Nanobody design against a Lachnospiraceae D-alanyl carrier protein

The target, D-alanyl carrier protein: MKEDILEILAELCEDEVVKEEEDVELFESGLLDSMAYLELLMEIETRLGITISPSEVSKDDINTPAKFVEFVMNKA

The starting nanobody, numbered sequentially along its chain: QVKLQESGGGLVQPGESLTLSCAVSVRIPDYMAFGWYRQAPGKQREMVASILTPDLIDYLDSVKGRFTVSRDNTKNTVKLQMNSLKPEDTAIYYCNALIVTGGLLTSYWGQGTQVTVSS

Predicted complex (target, then binder):
């Protein structure tokens, strides 16, 4: 599960750094933007069967790889 | 089909403000992200701002602090407040929507509204 989440995240960021640097800030760094984040949530649902509505999450709760993985796993 | 219609463009002087509005033909779900793009003659289209939630807003560096994007899902409207306009902001501004439908991403574009800032 964690590895699958990180793989999807790396694909959307187009950078493997998110698998290596669990505390990298995803939005301030430019690795993600609002459009890519919507795509990320769609891929999580499609590939892992976990549904996350954009309105149920605060940016601060998912703005690093570690936080995003934790959030998705708590929804599973 | 989602249809987008921009309005609020016009001719202004440097330092003035405009508010662009994008009317959306459907009720806006929270699975819909919006972007404002601009294209000046002879240049590539560039994203100016994007919004998914009030927390998830992105801006082109050159407009940060001057432009503000917002969405009102109950009024089916997305707005771009443009303050302290400069001649280099002159372009056609397009509203864009990205939506998930049946596991597919679909992008919709408006026809654009002209913004001209006198030099």
């Amino acid at each position: 599960m964690k590895e699958d989440i990180l793989e999807i995240l790396a694909e959307l960021c187009e950078d493997e750094v998110v698998k290596e640097e669990e505390d990298v800030e995803l939005f301030e760094s430019g690795l993600l933007d609002s459009m890519a984040y919507l795509e990320l949530l769609m891929e999580i649902e499609t590939r892992l069967g976990i549904t996350i509505s954009p309105s149920e999450v605060s940016k601060d709760d998912i703005n690093t790889p570690a936080k995003f993985v934790e959030f998705v796993m708590n929804k599973a | 089909q989602v249809k987008l219609q921009e309005s609020g463009g016009g001719l202004v002087q440097p330092g003035e403000s405009l508010t662009l509005s994008c009317a959306v033909s459907v009720r806006i779900p929270d699975y819909m992200a919006f972007g404002w793009y601009r294209q000046a003659p002879g240049k590539q289209r560039e994203m100016v701002a994007s919004i998914l939630t009030p927390d998830l807003i992105d801006y082109l560096d050159s407009v940060k602090g001057r432009f503000t994007v917002s969405r009102d899902n109950t009024k089916n409207t997305v707005k771009l407040q443009m303050n302290s306009l400069k001649p280099e902001d002159t372009a056609i501004y397009y509203c864009n929507a990205l939506i998930v439908t049946g596991g597919l991403l679909t992008s919709y574009w408006g026809q654009g509204t002209q913004v001209t800032v006198s030099s």

Everything said here about structures and binding comes from computational prediction, not from measurement.

1. The first design combined I51Q in CDR2 with L105Y in CDR3, and predicted affinity fell relative to the starting nanobody, which remained the baseline. Binder I51 had only grazed target S34, whereas binder L105 had lain against target E39 and M42. A bulky tyrosine may have fitted that helical surface poorly, or glutamine may have disturbed the base of CDR2. The variant could not be placed reliably on the target, so both explanations stayed open.

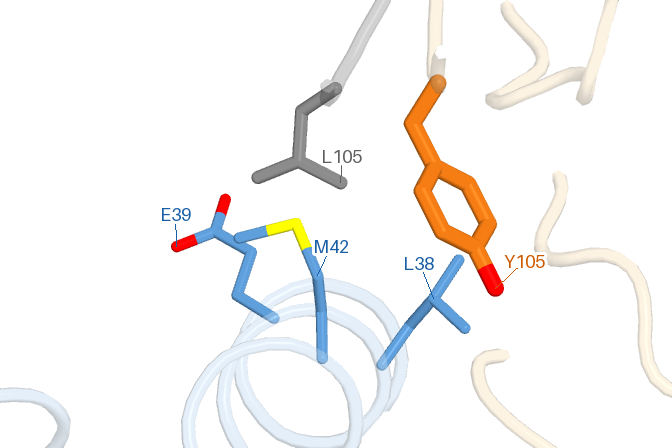
L105Y near target L38, E39 and M42, with the variant overlaid on the earlier pose, the old side chain gray, the new one orange and target residues blue. In every panel, a dashed line is a polar contact in that particular model; the text goes by what most predictions agree on, which may be fewer bonds.

2. D30F in CDR1, together with L105I, was disfavored by the calculation. Binder D30 had formed hydrogen bonds with target S53 and S55, which a phenylalanine side chain cannot do. Isoleucine kept position 105 hydrophobic but moved its branch closer to the backbone, possibly altering the fit against target E39 and M42. No dependable binding geometry emerged, and neither change was kept.

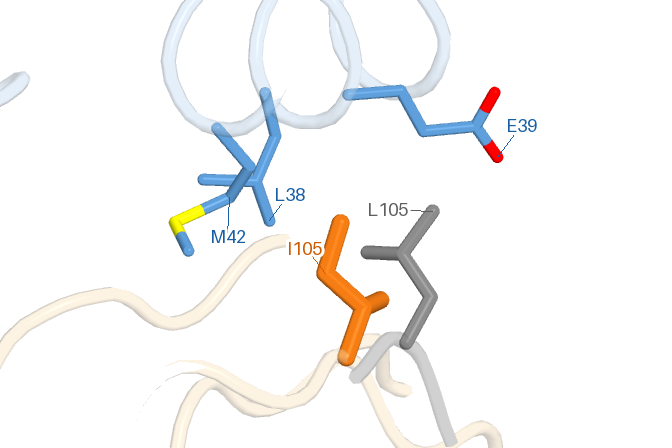
L105I beside target L38, E39 and M42.

3. With D55W and D58N, both in CDR2, predicted affinity rose. Binder D55 had hardly reached target S58 and K59, but tryptophan spread across target F27, Y37, S58, K59 and I62, while binder L56 gave up its contact with K59. A broad ring suits such a patch of aromatic and aliphatic groups. Binder N58 preserved the hydrogen bonds to target S34 and still touched target D33, now without a like charge. Binder A33 also gained contact with target M35, and binder L52 a backbone hydrogen bond to target S34. Either change could have helped, and the pair became the baseline.

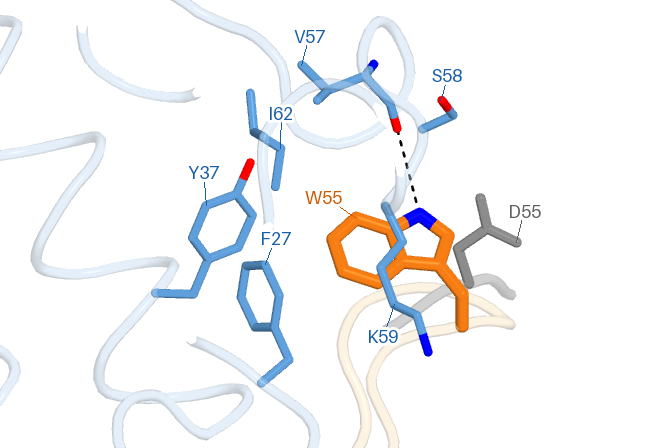
D55W among target F27, Y37, V57, S58, K59 and I62.

4. W55F, paired with I99M in CDR3, was expected to reduce affinity greatly. Phenylalanine is aromatic too, but its smaller ring may have covered less of the patch from target F27 to I62. Binder I99 had only brushed target L38, though replacing it could have reshaped CDR3. Without a trustworthy model of the complex, the loss could not be assigned to one change. The baseline stood.

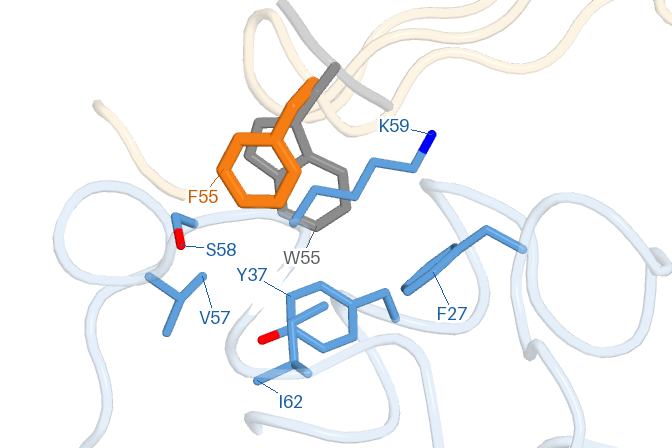
W55F with target F27, Y37, S58, K59 and I62.

5. Predicted affinity fell sharply with Y31F in CDR1 and N58R. Binder Y31 had rested on target P54, and phenylalanine removed only its hydroxyl. The more drastic change was at binder N58, whose short amide had hydrogen-bonded to target S34. Arginine might seem a good partner for nearby target D33, but it was perhaps too long to preserve those bonds. The binding mode was left uncertain, and both changes were dropped.

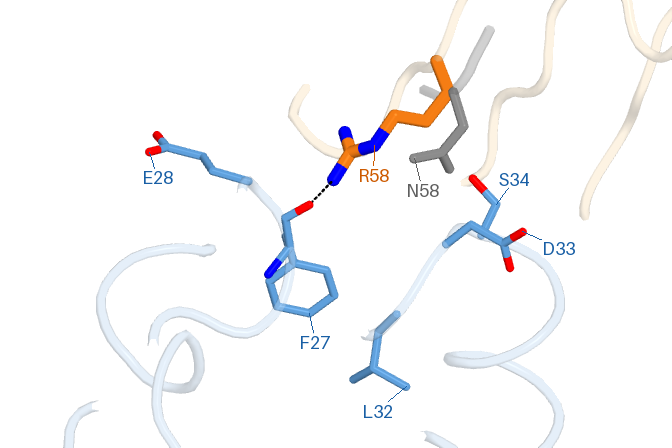
N58R near target L32, D33 and S34.

6. The calculation strongly disfavored L56F with L105R. Binder L56 had nestled against target F27, D33, S34 and Y37, with a backbone hydrogen bond to S34, and a rigid ring may not have suited that space. Arginine at binder position 105 could in principle have paired with target E39, but it replaced a hydrophobic partner for target M42. No convincing complex was obtained, and the baseline was retained.

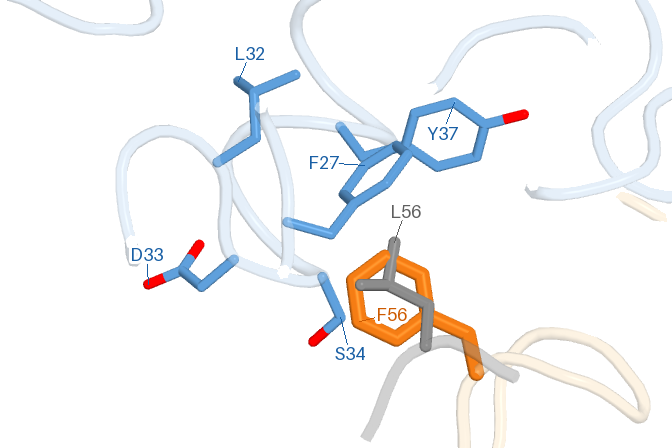
L56F beside target F27, D33, S34 and Y37.

7. I57M in CDR2 and L104R in CDR3 were expected to enhance affinity. Binder M57 only skimmed target S34, as isoleucine had, and binder R104 made a faint contact with target M42 where leucine had made no lasting one. Binder L52 also picked up packing against target L38. These small differences did not clearly explain the gain, but both changes were carried forward.

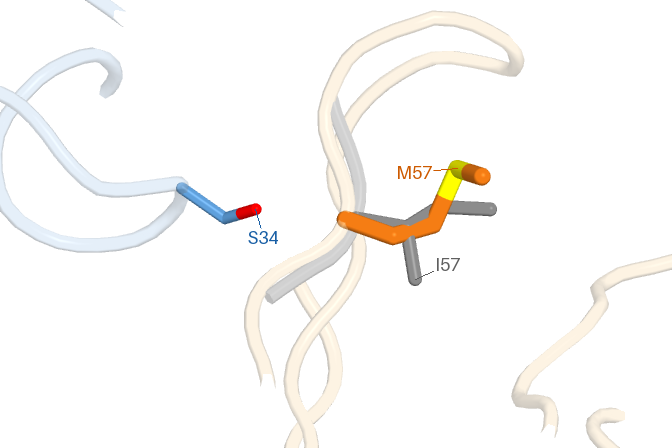
I57M next to target S34.

8. The next design carried I28L and P29N in CDR1 and T101S in CDR3, and it was favored by the calculation. None of these positions touched the target consistently, before or after. Elsewhere, binder L98 gained contact with target E39, and binder D30 lost its hydrogen bond to target S53. An indirect effect on loop shape was plausible, especially with a proline removed, but the contacts did not establish a cause. This design became the baseline.

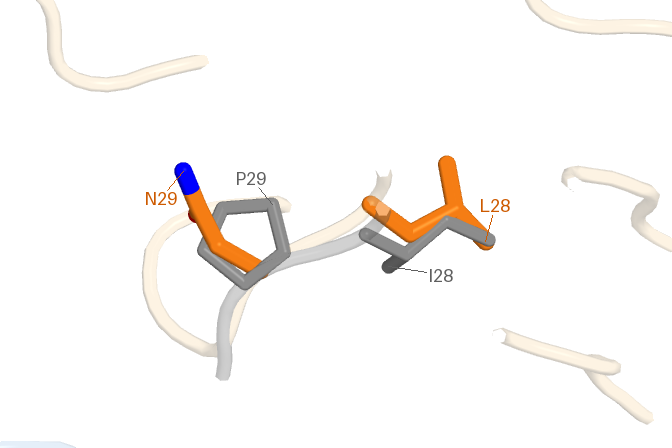
I28L and P29N, with no target residue near enough to be shown.

9. L56R, combined with N96T and L98G in CDR3, brought a large fall in predicted affinity. Arginine put a charge where binder L56 had met the rings of target F27 and Y37. Glycine removed the side chain with which binder L98 had covered target M35, L38 and E39, while binder N96 had been only marginally in touch with M35. Losing leucine at both sites was a likely cause, although no reliable structure was available to show it. All three changes were discarded.

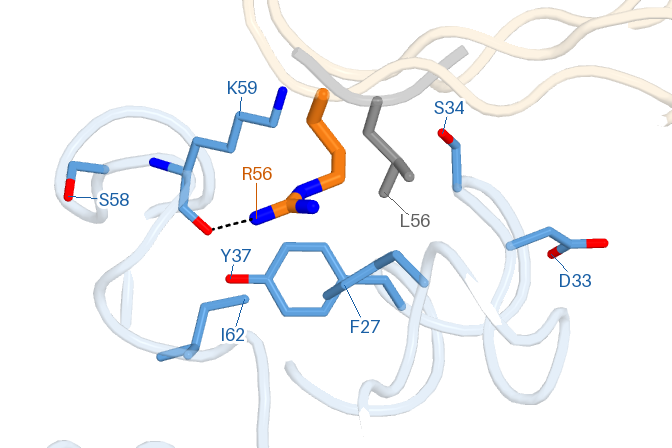
L56R near target F27, D33, S34 and Y37.

10. G35D in CDR1 with L56Q was also strongly disfavored by the calculation. Binder G35 had sat at the fringe of target M35, so aspartate added bulk and charge near a hydrophobic side chain. Glutamine is close to leucine in size but offered a polar amide to target F27 and Y37. Either mismatch could have accounted for the lack of a well-defined complex. The baseline did not change.

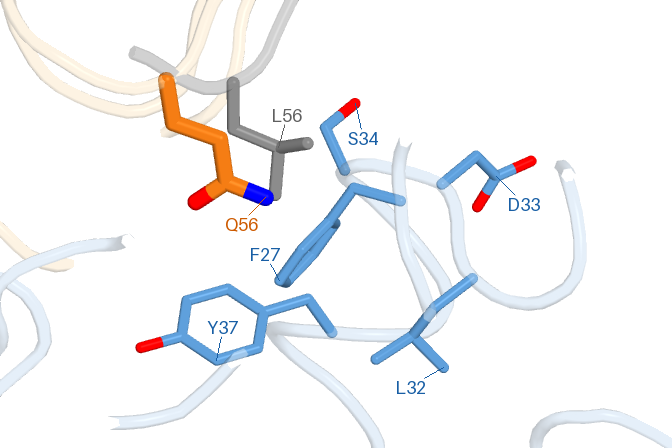
L56Q beside target F27, D33, S34 and Y37.

11. For T53F and L56W, both in CDR2, predicted affinity dropped steeply. Binder F53 reached target S55 as well as P54, and binder W56 kept leucine's neighbors but lost the backbone hydrogen bond to target S34. Binder L52 lost its own backbone bond to S34 and its packing on target L38 and P54. New contacts, from binder M47 to target M35 and binder S50 to target S34, evidently did not compensate. The larger rings appeared to have displaced CDR2, and they were not kept.

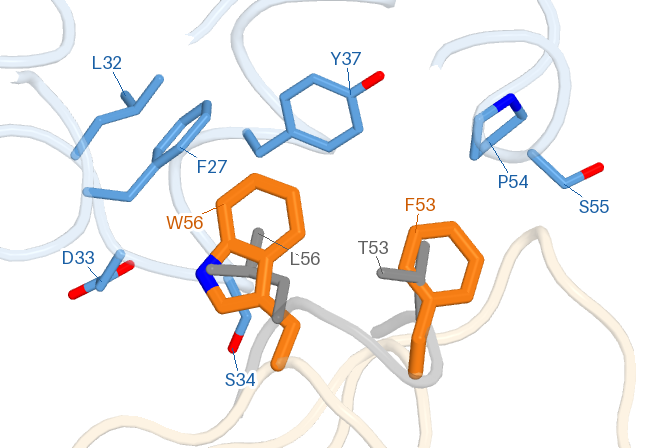
L56W and T53F with target F27, S34, Y37, P54 and S55.

12. Two CDR1 changes, D30N and A33I, were expected to reduce affinity substantially. Binder N30 retained aspartate's hydrogen bond and packing with target S55. Binder I33 touched target S34 and L38 in addition to M35, but binder L52 lost its contacts with S34 and L38, including the backbone hydrogen bond. Isoleucine thus seemed to have crowded out a useful neighbor, although the lost charge at binder position 30 may also have mattered. The baseline was kept.

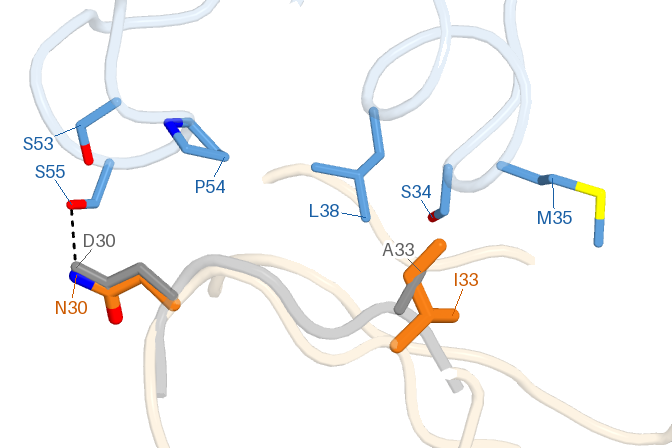
A33I and D30N near target S34, M35, L38, S53 and S55.

13. Predicted affinity was far lower with D30H and the CDR2 change S50P. Histidine would have altered the geometry of the hydrogen bond from binder D30 to target S55. Binder S50 had made little contact with target S34, but proline restricts the backbone and lacks an amide hydrogen, so it may have distorted the strand leading into CDR2. The variant had no clearly defined position on the target and was set aside.

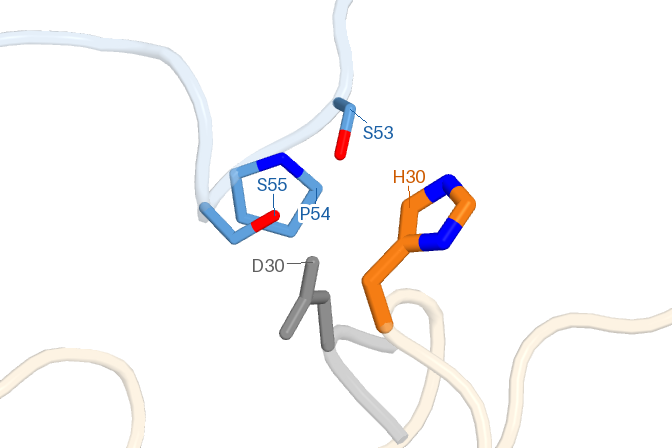
D30H beside target S53, P54 and S55.

14. M57T on its own left predicted affinity essentially unchanged. Threonine, like methionine, made only glancing contact with target S34. That a small polar residue could stand in for a long hydrophobic one suggested that this side chain contributed little to the interface. M57 stayed in the baseline.

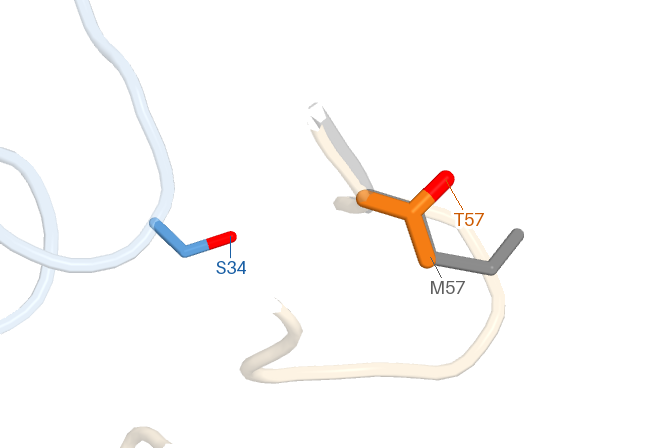
M57T next to target S34.

15. The calculation favored N96Y with S107N, both in CDR3. Binder N96 had scarcely met target M35, whereas tyrosine packed against it, and aromatic rings are good partners for methionine. Binder position 107 had no persistent target contact with either residue. Tyrosine was therefore the likelier source of the gain, though it was not tested alone. Both changes entered the baseline.

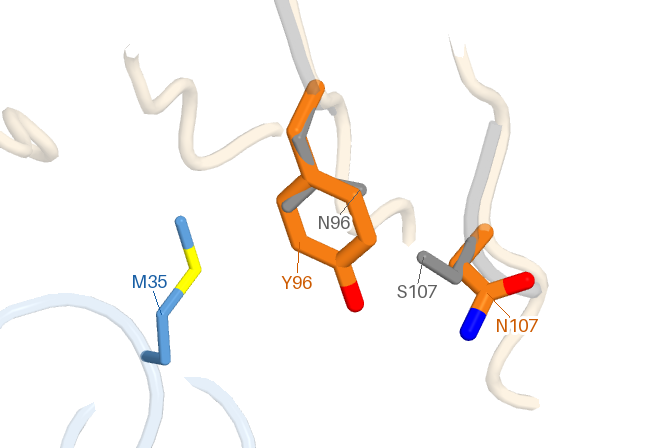
N96Y and S107N, with target M35.

16. The single change L52P caused a large drop in predicted affinity. Binder L52 had packed against target S34, Y37, L38 and P54 while its backbone hydrogen-bonded to S34. Proline would have shortened that hydrophobic reach and constrained the backbone, probably compromising both roles. The calculation did not settle on a credible complex, and leucine was retained.

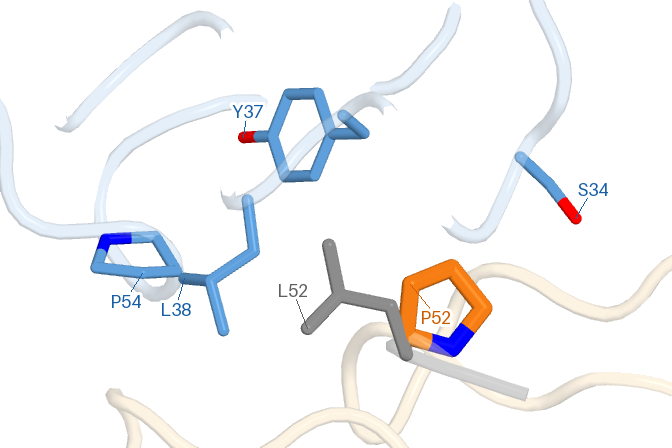
L52P among target S34, Y37, L38 and P54.

17. Y31W, made alone, raised predicted affinity. In the baseline, binder Y31 had contacted target S53 and P54. Tryptophan kept those partners and extended to target L38, L41 and I52. Its larger ring system probably buried more of the hydrophobic surface between the target's helix and the adjoining loop. W31 was carried forward.

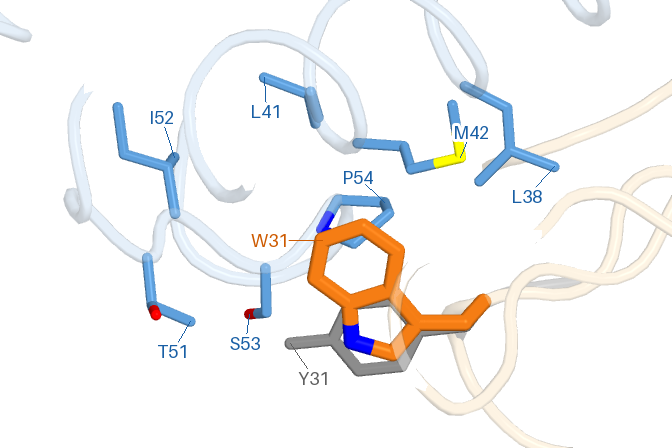
Y31W against target L38, L41, I52, S53 and P54.

18. W31S together with W55D was expected to reduce affinity greatly. Binder S31 no longer reached target L38, L41 or I52 and only brushed target S53, P54 and S55. Binder D55, the starting residue restored, held no stable contact, whereas tryptophan had covered the patch around target F27 and Y37 and hydrogen-bonded to the backbone of target V57. The nanobody also adopted a different pose, consistent with the rings having served as anchors, though their separate shares were not resolved. Neither change was kept.

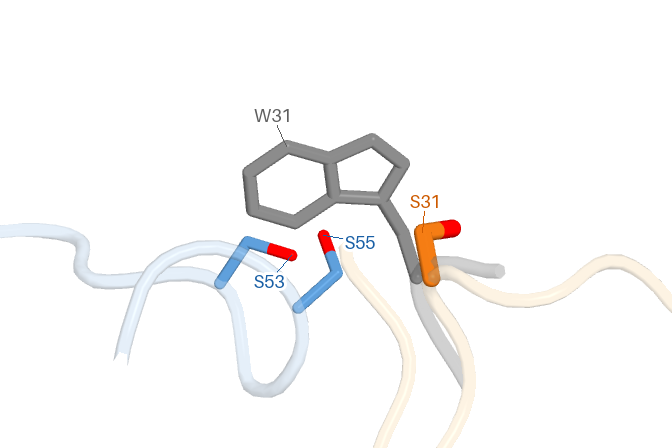
W31S near target S53 and S55, with the previous binder overlaid on the new pose.

The best design overall was design 17, which had a confidently modelled interface and much higher predicted affinity than the start. It carried I28L, P29N, Y31W, D55W, I57M, D58N, N96Y, T101S, L104R and S107N.

Its sequence: QVKLQESGGGLVQPGESLTLSCAVSVRLNDWMAFGWYRQAPGKQREMVASILTPWLMNYLDSVKGRFTVSRDNTKNTVKLQMNSLKPEDTAIYYCYALIVSGGRLTNYWGQGTQVTVSS

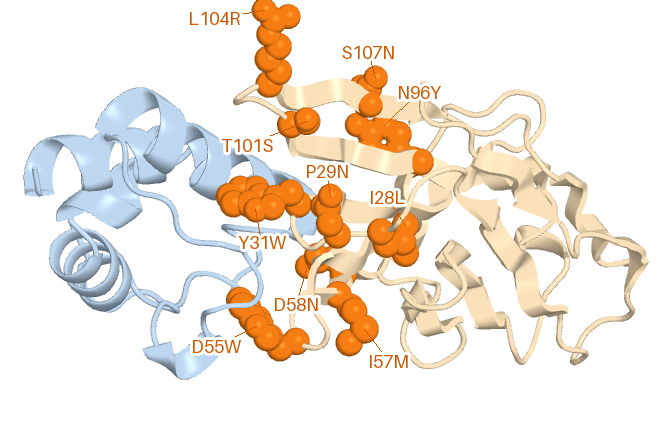
The final complex, with the target pale blue, the binder pale orange and the side chains that differ from the start shown as orange spheres.

For this target, the predictions favored a hydrophobic binding surface with large aromatic groups in particular places. Tryptophan suited binder position 31, facing target L38, L41, I52 and P54, and position 55, facing target F27, Y37, K59 and I62. Between these patches, the favored designs kept leucine at binder positions 52 and 56. Along the target's helix, binder A33, Y96, L98, V100 and L105 together covered M35, L38, E39 and M42.

The favored polar contacts centered on target S34, which hydrogen-bonded to the backbones of binder L52 and L56 and to the short, neutral N58. Binder D30 supplied a hydrogen bond to target S55. Binder position 57 tolerated quite different side chains.

The predictions argued most directly against proline at binder position 52. They also disfavored every design that replaced binder D30, L56 or L105, shrank W55, or enlarged A33 or T53, although those changes always came with others. Above all, the calculations favored added bulk where it reached uncovered hydrophobic surface and left the CDR2 hydrogen bonds to target S34 intact.